# Side-chain substitutions in a minibinder against SsgA

The target is the sporulation protein SsgA.

Target sequence: MEATIEEEIDLRLVLSPDNGITVPARLRYRTDDPYAVHVSFHIHSDTPVHWTFARELLIEGVFRPCGQGDVRVWPTRHAAQPVVCLALSSPDGDALLETPTVTVSSWLERTLRAVPPGGEAGLLGIEEGLEALLSPES

Starting minibinder: MRFFRPDSELLVRAEVRWRDLRGRVYRGELVIFRRPGARRLLAEIVDPDGRVFNFLPFPDGVDAEEALAYLRDQYGIEVVRRR

Structure prediction before any mutation:
């Protein structure tokens, strides 16, 4: 059964240590693409910015700085409130975004209830395919 | 984005490492600094690929050693070597 788990949230686009603006965003997770999360938002035009990256990166980034390439996720605090930071780097520009930890964790928990950690491979058949490849067929 | 600038007051420069929950090791250079005219400290880590992790201002009155302890205790960021 395919499902989409989606939530509209506010991100804070950080402009300086003391300045930022609110940017409406959409978080999306699809069980037919179970390793990935999707984030979309508008910065300065009607054309949305779309990002896709590993769900694992977001899970880990709640606890410790992590990231590969042009997507990094890490925890910090803003005015004593726990927040998760997301850095997105592209040829068109870079964005440093933050959102309260409780906000992203609530949505992420919904995705984890739909597809628990380690259950992603079963949805894609990756584990079964690897076993067939590595096992002698009798 | 780097908030650290040449005119910032540098308080700590250190090689750091940390691990995620799967045991993957990350490394970088940590700076703890104060921008001109600011009271609160900032921290940044730059990884080997030149990517930045910014830690937003620590509360008023937090000094560099307290900031290091916070990063270690809350995020598992360990100092390998201070410079």
């Amino acid at each position: 059964m395919e499902a989409t788990i989606e939530e509209e949230i506010d991100l804070r686009l950080v402009l300086s240590p003391d300045n930022g603006i609110t940017v409406p965003a959409r978080l999306r997770y699809r069980t037919d693409d179970p390793y990935a999360v999707h984030v979309s938002f508008h910065i300065h035009s009607d054309t949305p910015v779309h990002w896709t990256f590993a769900r694992e990166l977001l899970i880990e980034g709640v606890f410790r700085p992590c990231g590969q390439g042009d997507v990094r996720v890490w925890p910090t605090r803003h005015a004593a409130q726990p927040v998760v930071c997301l850095a997105l780097s592209s040829p068109d520009g870079d964005a440093l975004l933050e959102t309260p930890t409780v906000t992203v964790s609530s949505w992420l928990e919904r995705t984890l209830r739909a597809v628990p950690p380690g259950g992603e491979a079963g949805l894609l058949g990756i584990e079964e395919g690897l076993e067939a490849l590595l096992s002698p067929e009798s | 984005m780097r908030f650290f600038r040449p005119d910032s007051e540098l308080l700590v420069r250190a090689e750091v490492r940390w691990r995620d929950l799967r045991g993957r090791v990350y490394r970088g250079e940590l700076v703890i600094f104060r921008r001109p005219g600011a009271r609160r400290l900032l921290a940044e880590i730059v990884d080997p690929d030149g990517r930045v992790f910014n830690f937003l201002p620590f509360p008023d009155g937090v000094d560099a050693e307290e900031a290091l302890a916070y990063l270690r205790d809350q995020y598992g960021i360990e100092v390998v070597r201070r410079r």

All structures and binding effects described here are inferred by computation rather than observed.

## The fourth strand and its flanking contacts

The first mutant, V52L/F53L, alters binder Val52, whose backbone hydrogen-bonds to target Arg72, and Phe53, on the binder's fourth strand, which rests against target Pro65, Arg72 and Trp74. If this pair is introduced, predicted binding falls far below that of the parent, meaning the best design so far, here the starting sequence. The mutant cannot be placed reliably on the target. Leucine may fill the space at position 53 poorly, although the two substitutions cannot be judged separately.

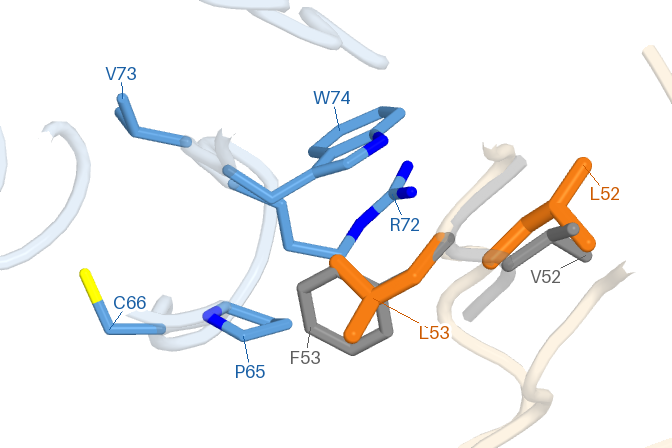
V52L/F53L overlaid on the parent's pose near target Pro65, Arg72 and Trp74, with old side chains in gray, new ones in orange and target residues in blue. Only one of the repeated predictions is pictured each time, with dashes for its possible hydrogen bonds; only those that persist from model to model count as bonds in the text.

In the L21R/Y75F mutant, the binder loses Leu21, a loop residue touching target Glu60 and Phe63, and Tyr75, a helix residue lying against target Pro75. Their backbones hydrogen-bond to target Glu60 and Arg64, respectively. The pair leaves the modelled hold on the target far looser, and the parent is retained. No dependable complex emerges; either the nonpolar leucine or the tyrosine hydroxyl could be missed.

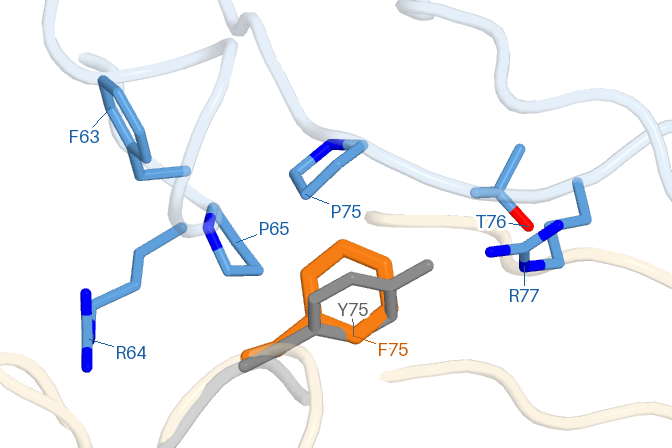
Y75F overlaid on the parent's pose, beside target Arg64, Pro65 and Pro75.

L42Q/L56S replaces two binder leucines: Leu42, on the third strand against target Pro17, and Leu56, on the fourth against target Thr76 and His78, with a backbone hydrogen bond to that threonine. Predicted recognition is much poorer than in the parent, and the pair is dropped. The binding mode is uncertain, perhaps because both polar replacements offer less surface for packing.

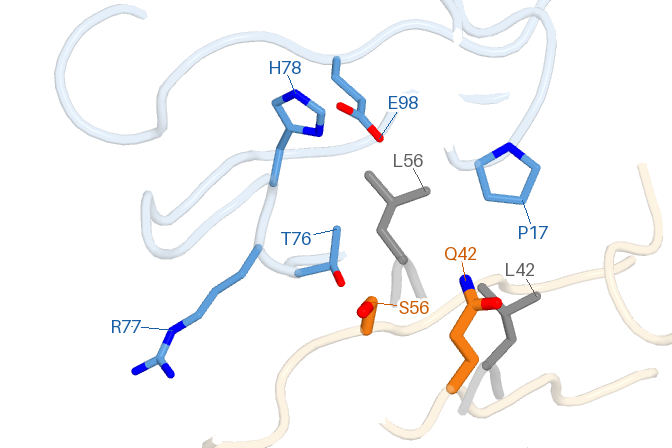
L42Q/L56S with target Pro17, Thr76 and His78.

P57I changes only binder Pro57, a fourth-strand residue that grazes target Pro17. The computed verdict is a severely impaired binder, so the parent stands. No trustworthy arrangement is found, and the proline's marginal contact does not explain so large an effect.

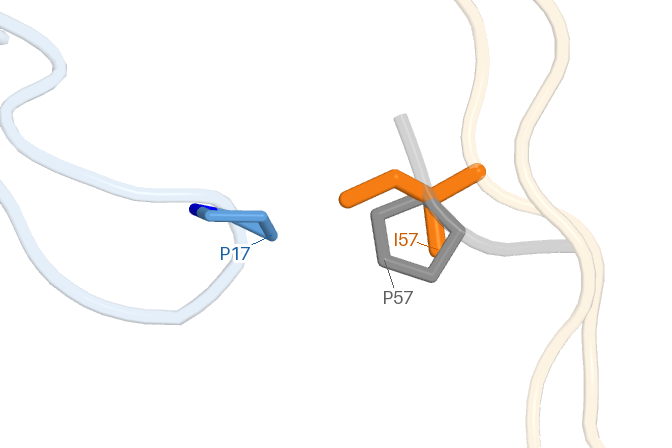
P57I overlaid on the parent's pose, next to target Pro17.

F55L/I77V concerns two binder residues that meet target Pro65: Phe55 on the fourth strand, which also touches target Trp74, and Ile77 in a loop. The pair is predicted to be strongly detrimental and is not kept. With the complex unresolved, one plausible reading is that the smaller side chains leave target Pro65 poorly enclosed.

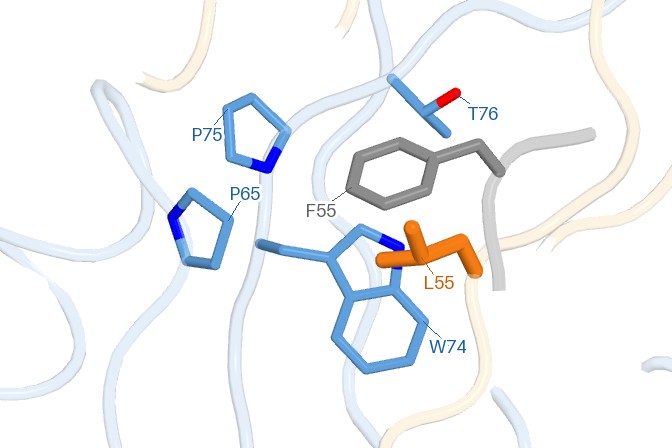
F55L with target Pro65, Trp74 and Pro75.

L42Y/F53Q changes binder Leu42, the neighbor of target Pro17, along with binder Phe53, which lies against target Pro65, Arg72 and Trp74. If both are introduced, binding is expected to suffer greatly, and the parent remains. No clear binding mode results. A polar amide may be a poor match for the proline and indole rings opposite position 53, but its effect is not isolated.

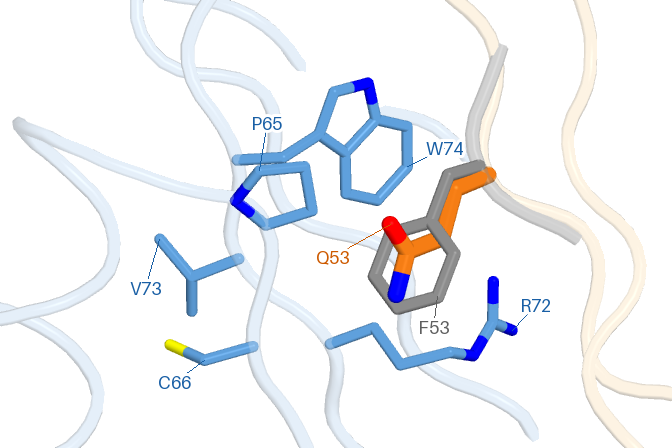
F53Q overlaid on the parent's pose, among target Pro65, Arg72 and Trp74.

## The acidic patch and the surroundings of target Pro65

D20F/R22H acts opposite the target's acidic helix, where binder Asp20 sits close to the like-charged target Glu60 and binder Arg22 forms a salt bridge with target Glu56. The substitutions leave the predicted hold much looser and are discarded. The mutant's position is undetermined. Any relief of repulsion may be outweighed by the bulk of phenylalanine, or by exchanging arginine for a mostly neutral histidine.

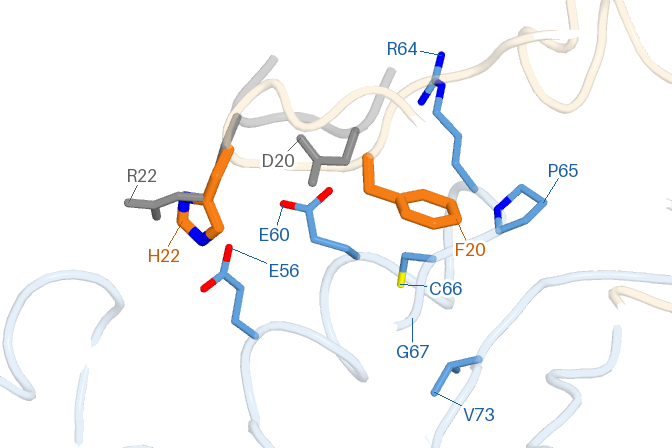
D20F/R22H overlaid on the parent's pose, facing target Glu56, Glu60 and Cys66.

M1Y/F55I replaces binder Met1, which only brushes target Val14, Leu15 and Leu96, and binder Phe55, which contacts target Pro65 and Trp74. Modelled recognition is far poorer than in the parent, which is retained. The new contacts cannot be assigned. Both mutants lacking Phe55 fare badly, suggesting that its broad ring matters, though each carries a second substitution.

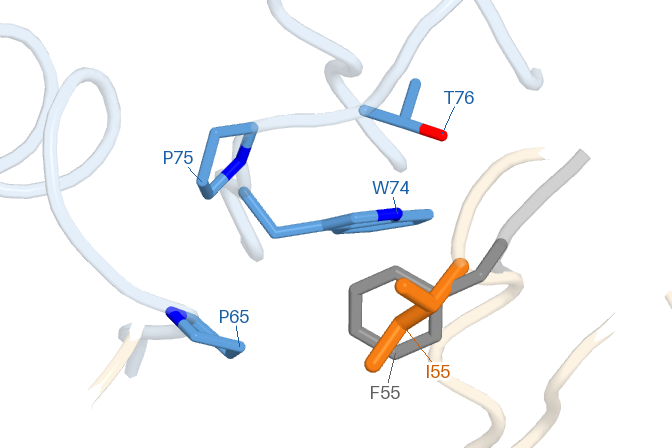
F55I with target Pro65, Trp74 and Thr76.

R24D/V52E places acids at binder Arg24, a second-strand residue salt-bridged to target Glu56, and binder Val52, the backbone partner of target Arg72. The prediction is a greatly impaired binder, and neither substitution is adopted. Although no credible complex is available, reversing the charge at position 24 would probably turn attraction to target Glu56 into repulsion.

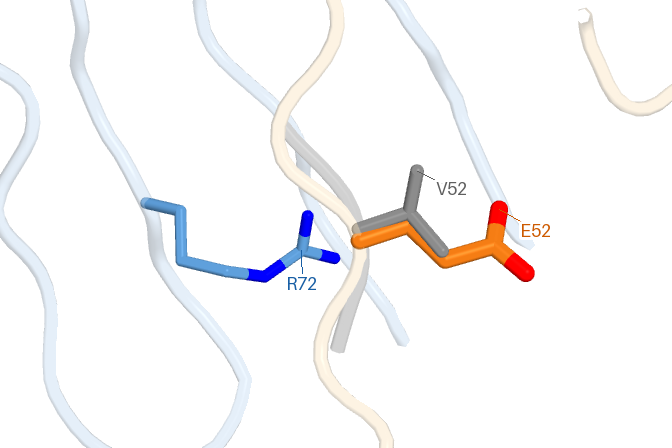
V52E overlaid on the parent's pose, beside target Arg72.

Y75L/G76L alters binder Tyr75, which contacts target Pro75 and Arg64, and the adjoining loop residue Gly76, which just reaches the same arginine. The pair is computed to be highly detrimental, so the parent continues. The mutant has no well-defined placement. Loss of the aromatic ring could be responsible, as could loss of a backbone conformation that glycine permits.

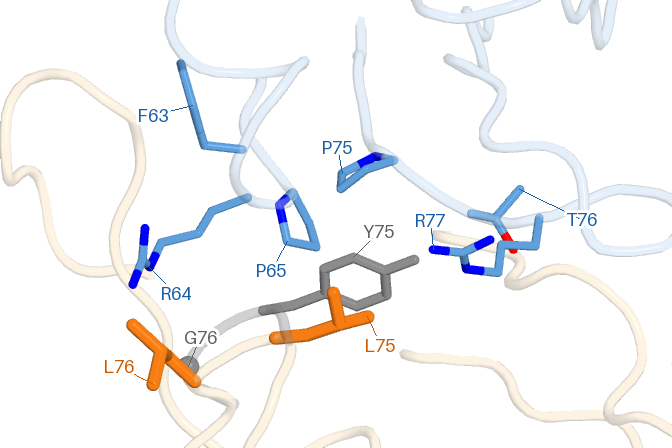
Y75L/G76L overlaid on the parent's pose, near target Arg64, Pro65 and Pro75.

R22A/R24G replaces binder Arg22 and Arg24, both salt-bridged to target Glu56. If these substitutions are made, predicted binding is heavily impaired, and the parent is again kept. The geometry is uncertain, but neither new residue can pair with a carboxylate, so lost charge complementarity is a likely cause. Glycine may also destabilize the binder's second strand.

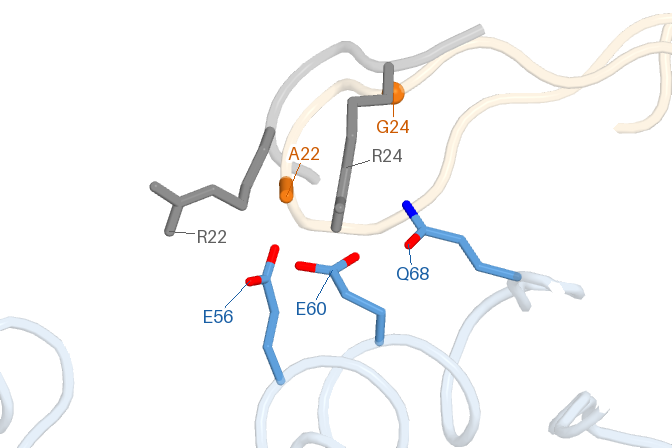
R22A/R24G overlaid on the parent's pose, with target Glu56, Glu60 and Gln68.

## The target strand from Arg72 to His78 and the Pro17 loop

W18M/L56H changes binder Trp18, a first-strand residue that covers target Pro65 and hydrogen-bonds to its backbone, and binder Leu56, which contacts target Thr76 and His78. The pair leaves the modelled hold looser and is not carried forward. Met18 still touches target Pro65 but lacks the hydrogen bond. His56 gives up target Thr76 to lie against Arg77, His78 and Glu98, hydrogen-bonding to the last. Elsewhere, binder Leu21 gains contact with target Arg64, while binder Tyr26 and Arg51 lose target Cys66 and Ser89, respectively. The lost hydrogen bonds may outweigh the gains, but neither substitution can be blamed alone.

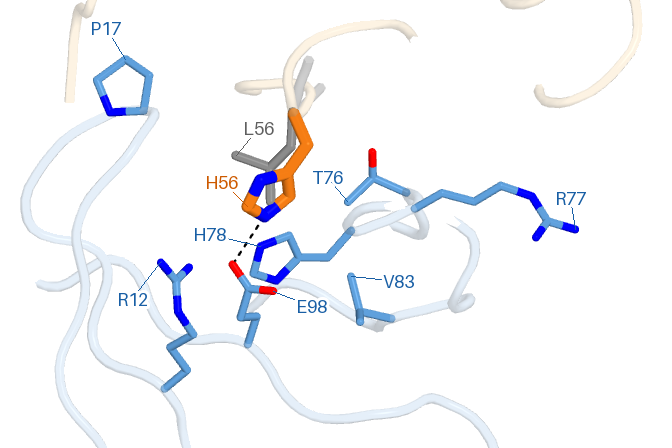
L56H with target Thr76, Arg77, His78 and Glu98.

N54Y replaces binder Asn54, whose backbone hydrogen-bonds to target Trp74 from the fourth strand. In this mutant, predicted recognition is poorer than in the parent, which stays. No reliable pose is obtained. A backbone bond need not depend on the side chain, so the contacts offer no clear explanation; the rigid ring may simply fit badly.

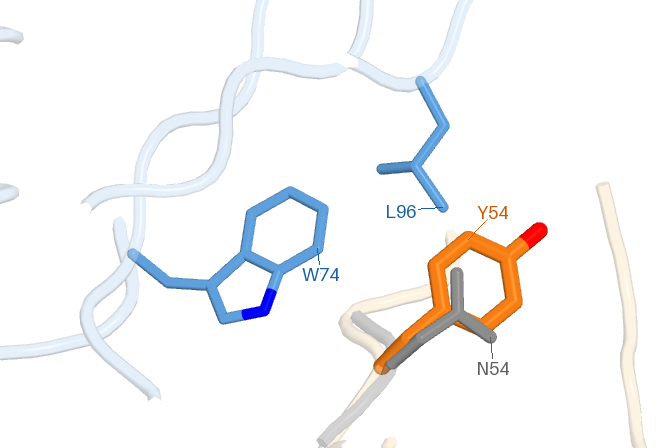
N54Y with target Trp74 and Leu96.

F53E/P57R puts charged residues at binder Phe53, against target Pro65, Arg72 and Trp74, and binder Pro57, at the fringe of target Pro17. The computed verdict is a much weaker binder, and the pair is set aside. The complex is poorly defined. A carboxylate between the target's proline and indole rings would plausibly be costly to desolvate, even with an arginine nearby.

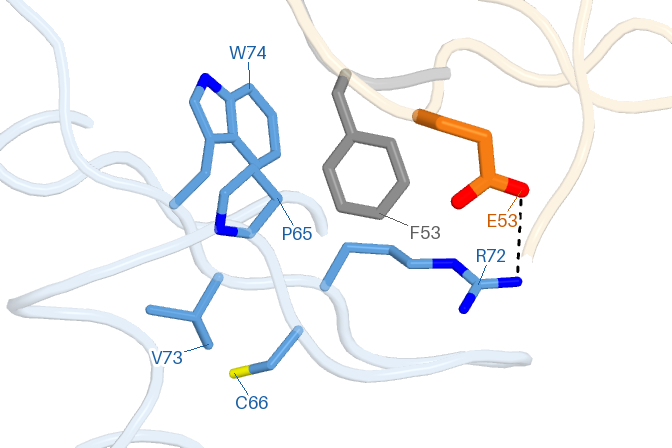
F53E with target Pro65, Arg72 and Trp74.

L42Y/P57R changes binder Leu42, which rests on target Pro17, and binder Pro57, which skims it. The combination is predicted to be beneficial and becomes the new parent. Tyr42 keeps the proline contact and hydrogen-bonds to target Asp18. Arg57 forms a salt bridge with that aspartate and lies against target His78, hydrogen-bonding to it as well. These additions apparently outweigh the hydrogen bonds lost from binder Leu21, Arg51 and Leu56 to target Glu60, Ser89 and Thr76, respectively. Each substitution has previously fared badly alongside a polar residue at position 53, which now seems the likelier source of those losses.

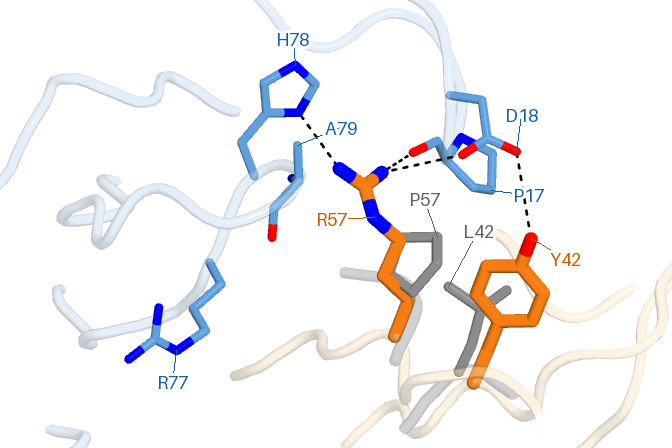
L42Y/P57R with target Pro17, Asp18 and His78.

Y26M/F53N alters binder Tyr26, on the second strand against target Cys66, and binder Phe53, which in this parent meets target Pro65, Cys66 and Arg72. If the pair is introduced, predicted binding drops sharply, so the L42Y/P57R parent is kept. The mutant cannot be positioned with confidence. The result fits an aversion to polar side chains at position 53, though losing the Tyr26 ring may contribute.

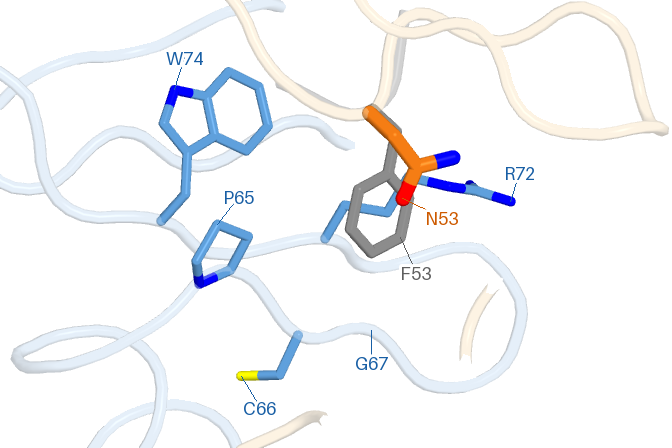
F53N overlaid on the parent's pose, near target Pro65, Cys66 and Arg72.

F53M/N54Q replaces the same binder Phe53, against target Pro65, Cys66 and Arg72, and binder Asn54, now only lightly in contact with target Trp74. The pair leaves the predicted hold tighter and is carried forward. Met53 retains target Arg72, while Gln54 settles against target Pro65 and Trp74. Binder Phe3 and Tyr26 gain target Val14 and Gln68, respectively, and binder Arg35 forms a salt bridge with target Asp18. Binder Trp18, however, loses its contacts with target Pro65, and binder Asp20 no longer rests against target Glu60. The two flexible side chains may share out the surface once covered by phenylalanine, so the credit belongs to the pair.

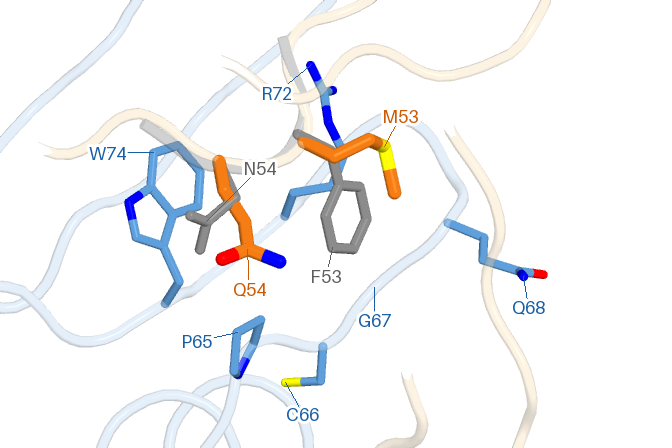
F53M/N54Q with target Pro65, Gln68, Arg72 and Trp74.

L56H, now made alone, replaces binder Leu56, which in the current parent lies against target Thr76. Predicted recognition is greatly improved, and this mutant becomes the parent. His56 hydrogen-bonds to target Thr76, binder Trp18 recovers its packing and hydrogen bond at target Pro65, and binder Phe3 reaches target Leu15. Binder Tyr75 loses a hydrogen bond to the backbone of target Pro75. Histidine probably suits this site because it combines bulk with a polar group. The contrast with W18M/L56H suggests that losing Trp18 is costly, although the two parents also differ.

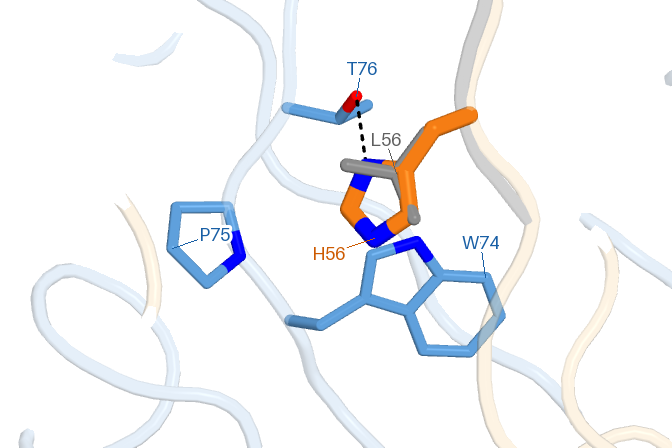
L56H with target Trp74, Pro75 and Thr76.

## The interface as a whole

The best design carries L42Y/F53M/N54Q/L56H/P57R. It is predicted to bind far better than the starting design, and its interface is modelled with confidence.

Final sequence: MRFFRPDSELLVRAEVRWRDLRGRVYRGELVIFRRPGARRLYAEIVDPDGRVMQFHRFPDGVDAEEALAYLRDQYGIEVVRRR

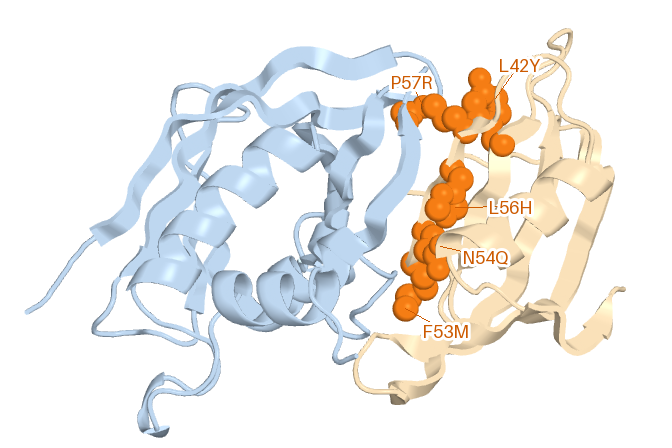
The final complex, with the target in pale blue, the binder in pale orange and the side chains that differ from the start as orange spheres.

The predictions favor a binder whose fourth strand runs along target Arg72 to His78, secured by backbone hydrogen bonds from binder Val52 and Phe55. Binder position 53 appears to need a sizeable nonpolar side chain, best served here by methionine paired with Gln54. Position 55 favors phenylalanine, which in the final model contacts target Pro17 and Leu96. Histidine at position 56, bonded to target Thr76, is the only gain isolated by a single substitution.

Around target Pro65, the models favor keeping binder Trp18 and Tyr75, with binder Tyr26 covering the loop that follows. Near target Pro17, they favor binder Phe3 and the pair of Tyr42 and Arg57, which combine packing with hydrogen-bond donors. In the final model the tyrosine bonds to target Asp18, while the arginine reaches the backbone of target Pro17 and forms a salt bridge with target Glu98. Opposite target Glu56 and Glu60, positive charge is preferred, notably binder Arg22.

The predictions disfavor isoleucine at binder position 57 and tyrosine at 54. On the weaker evidence of paired substitutions, they also argue against leucine or polar residues at 53, smaller aliphatic residues at 55, replacing Trp18 or Tyr75, and removing or reversing the charges at 22 and 24.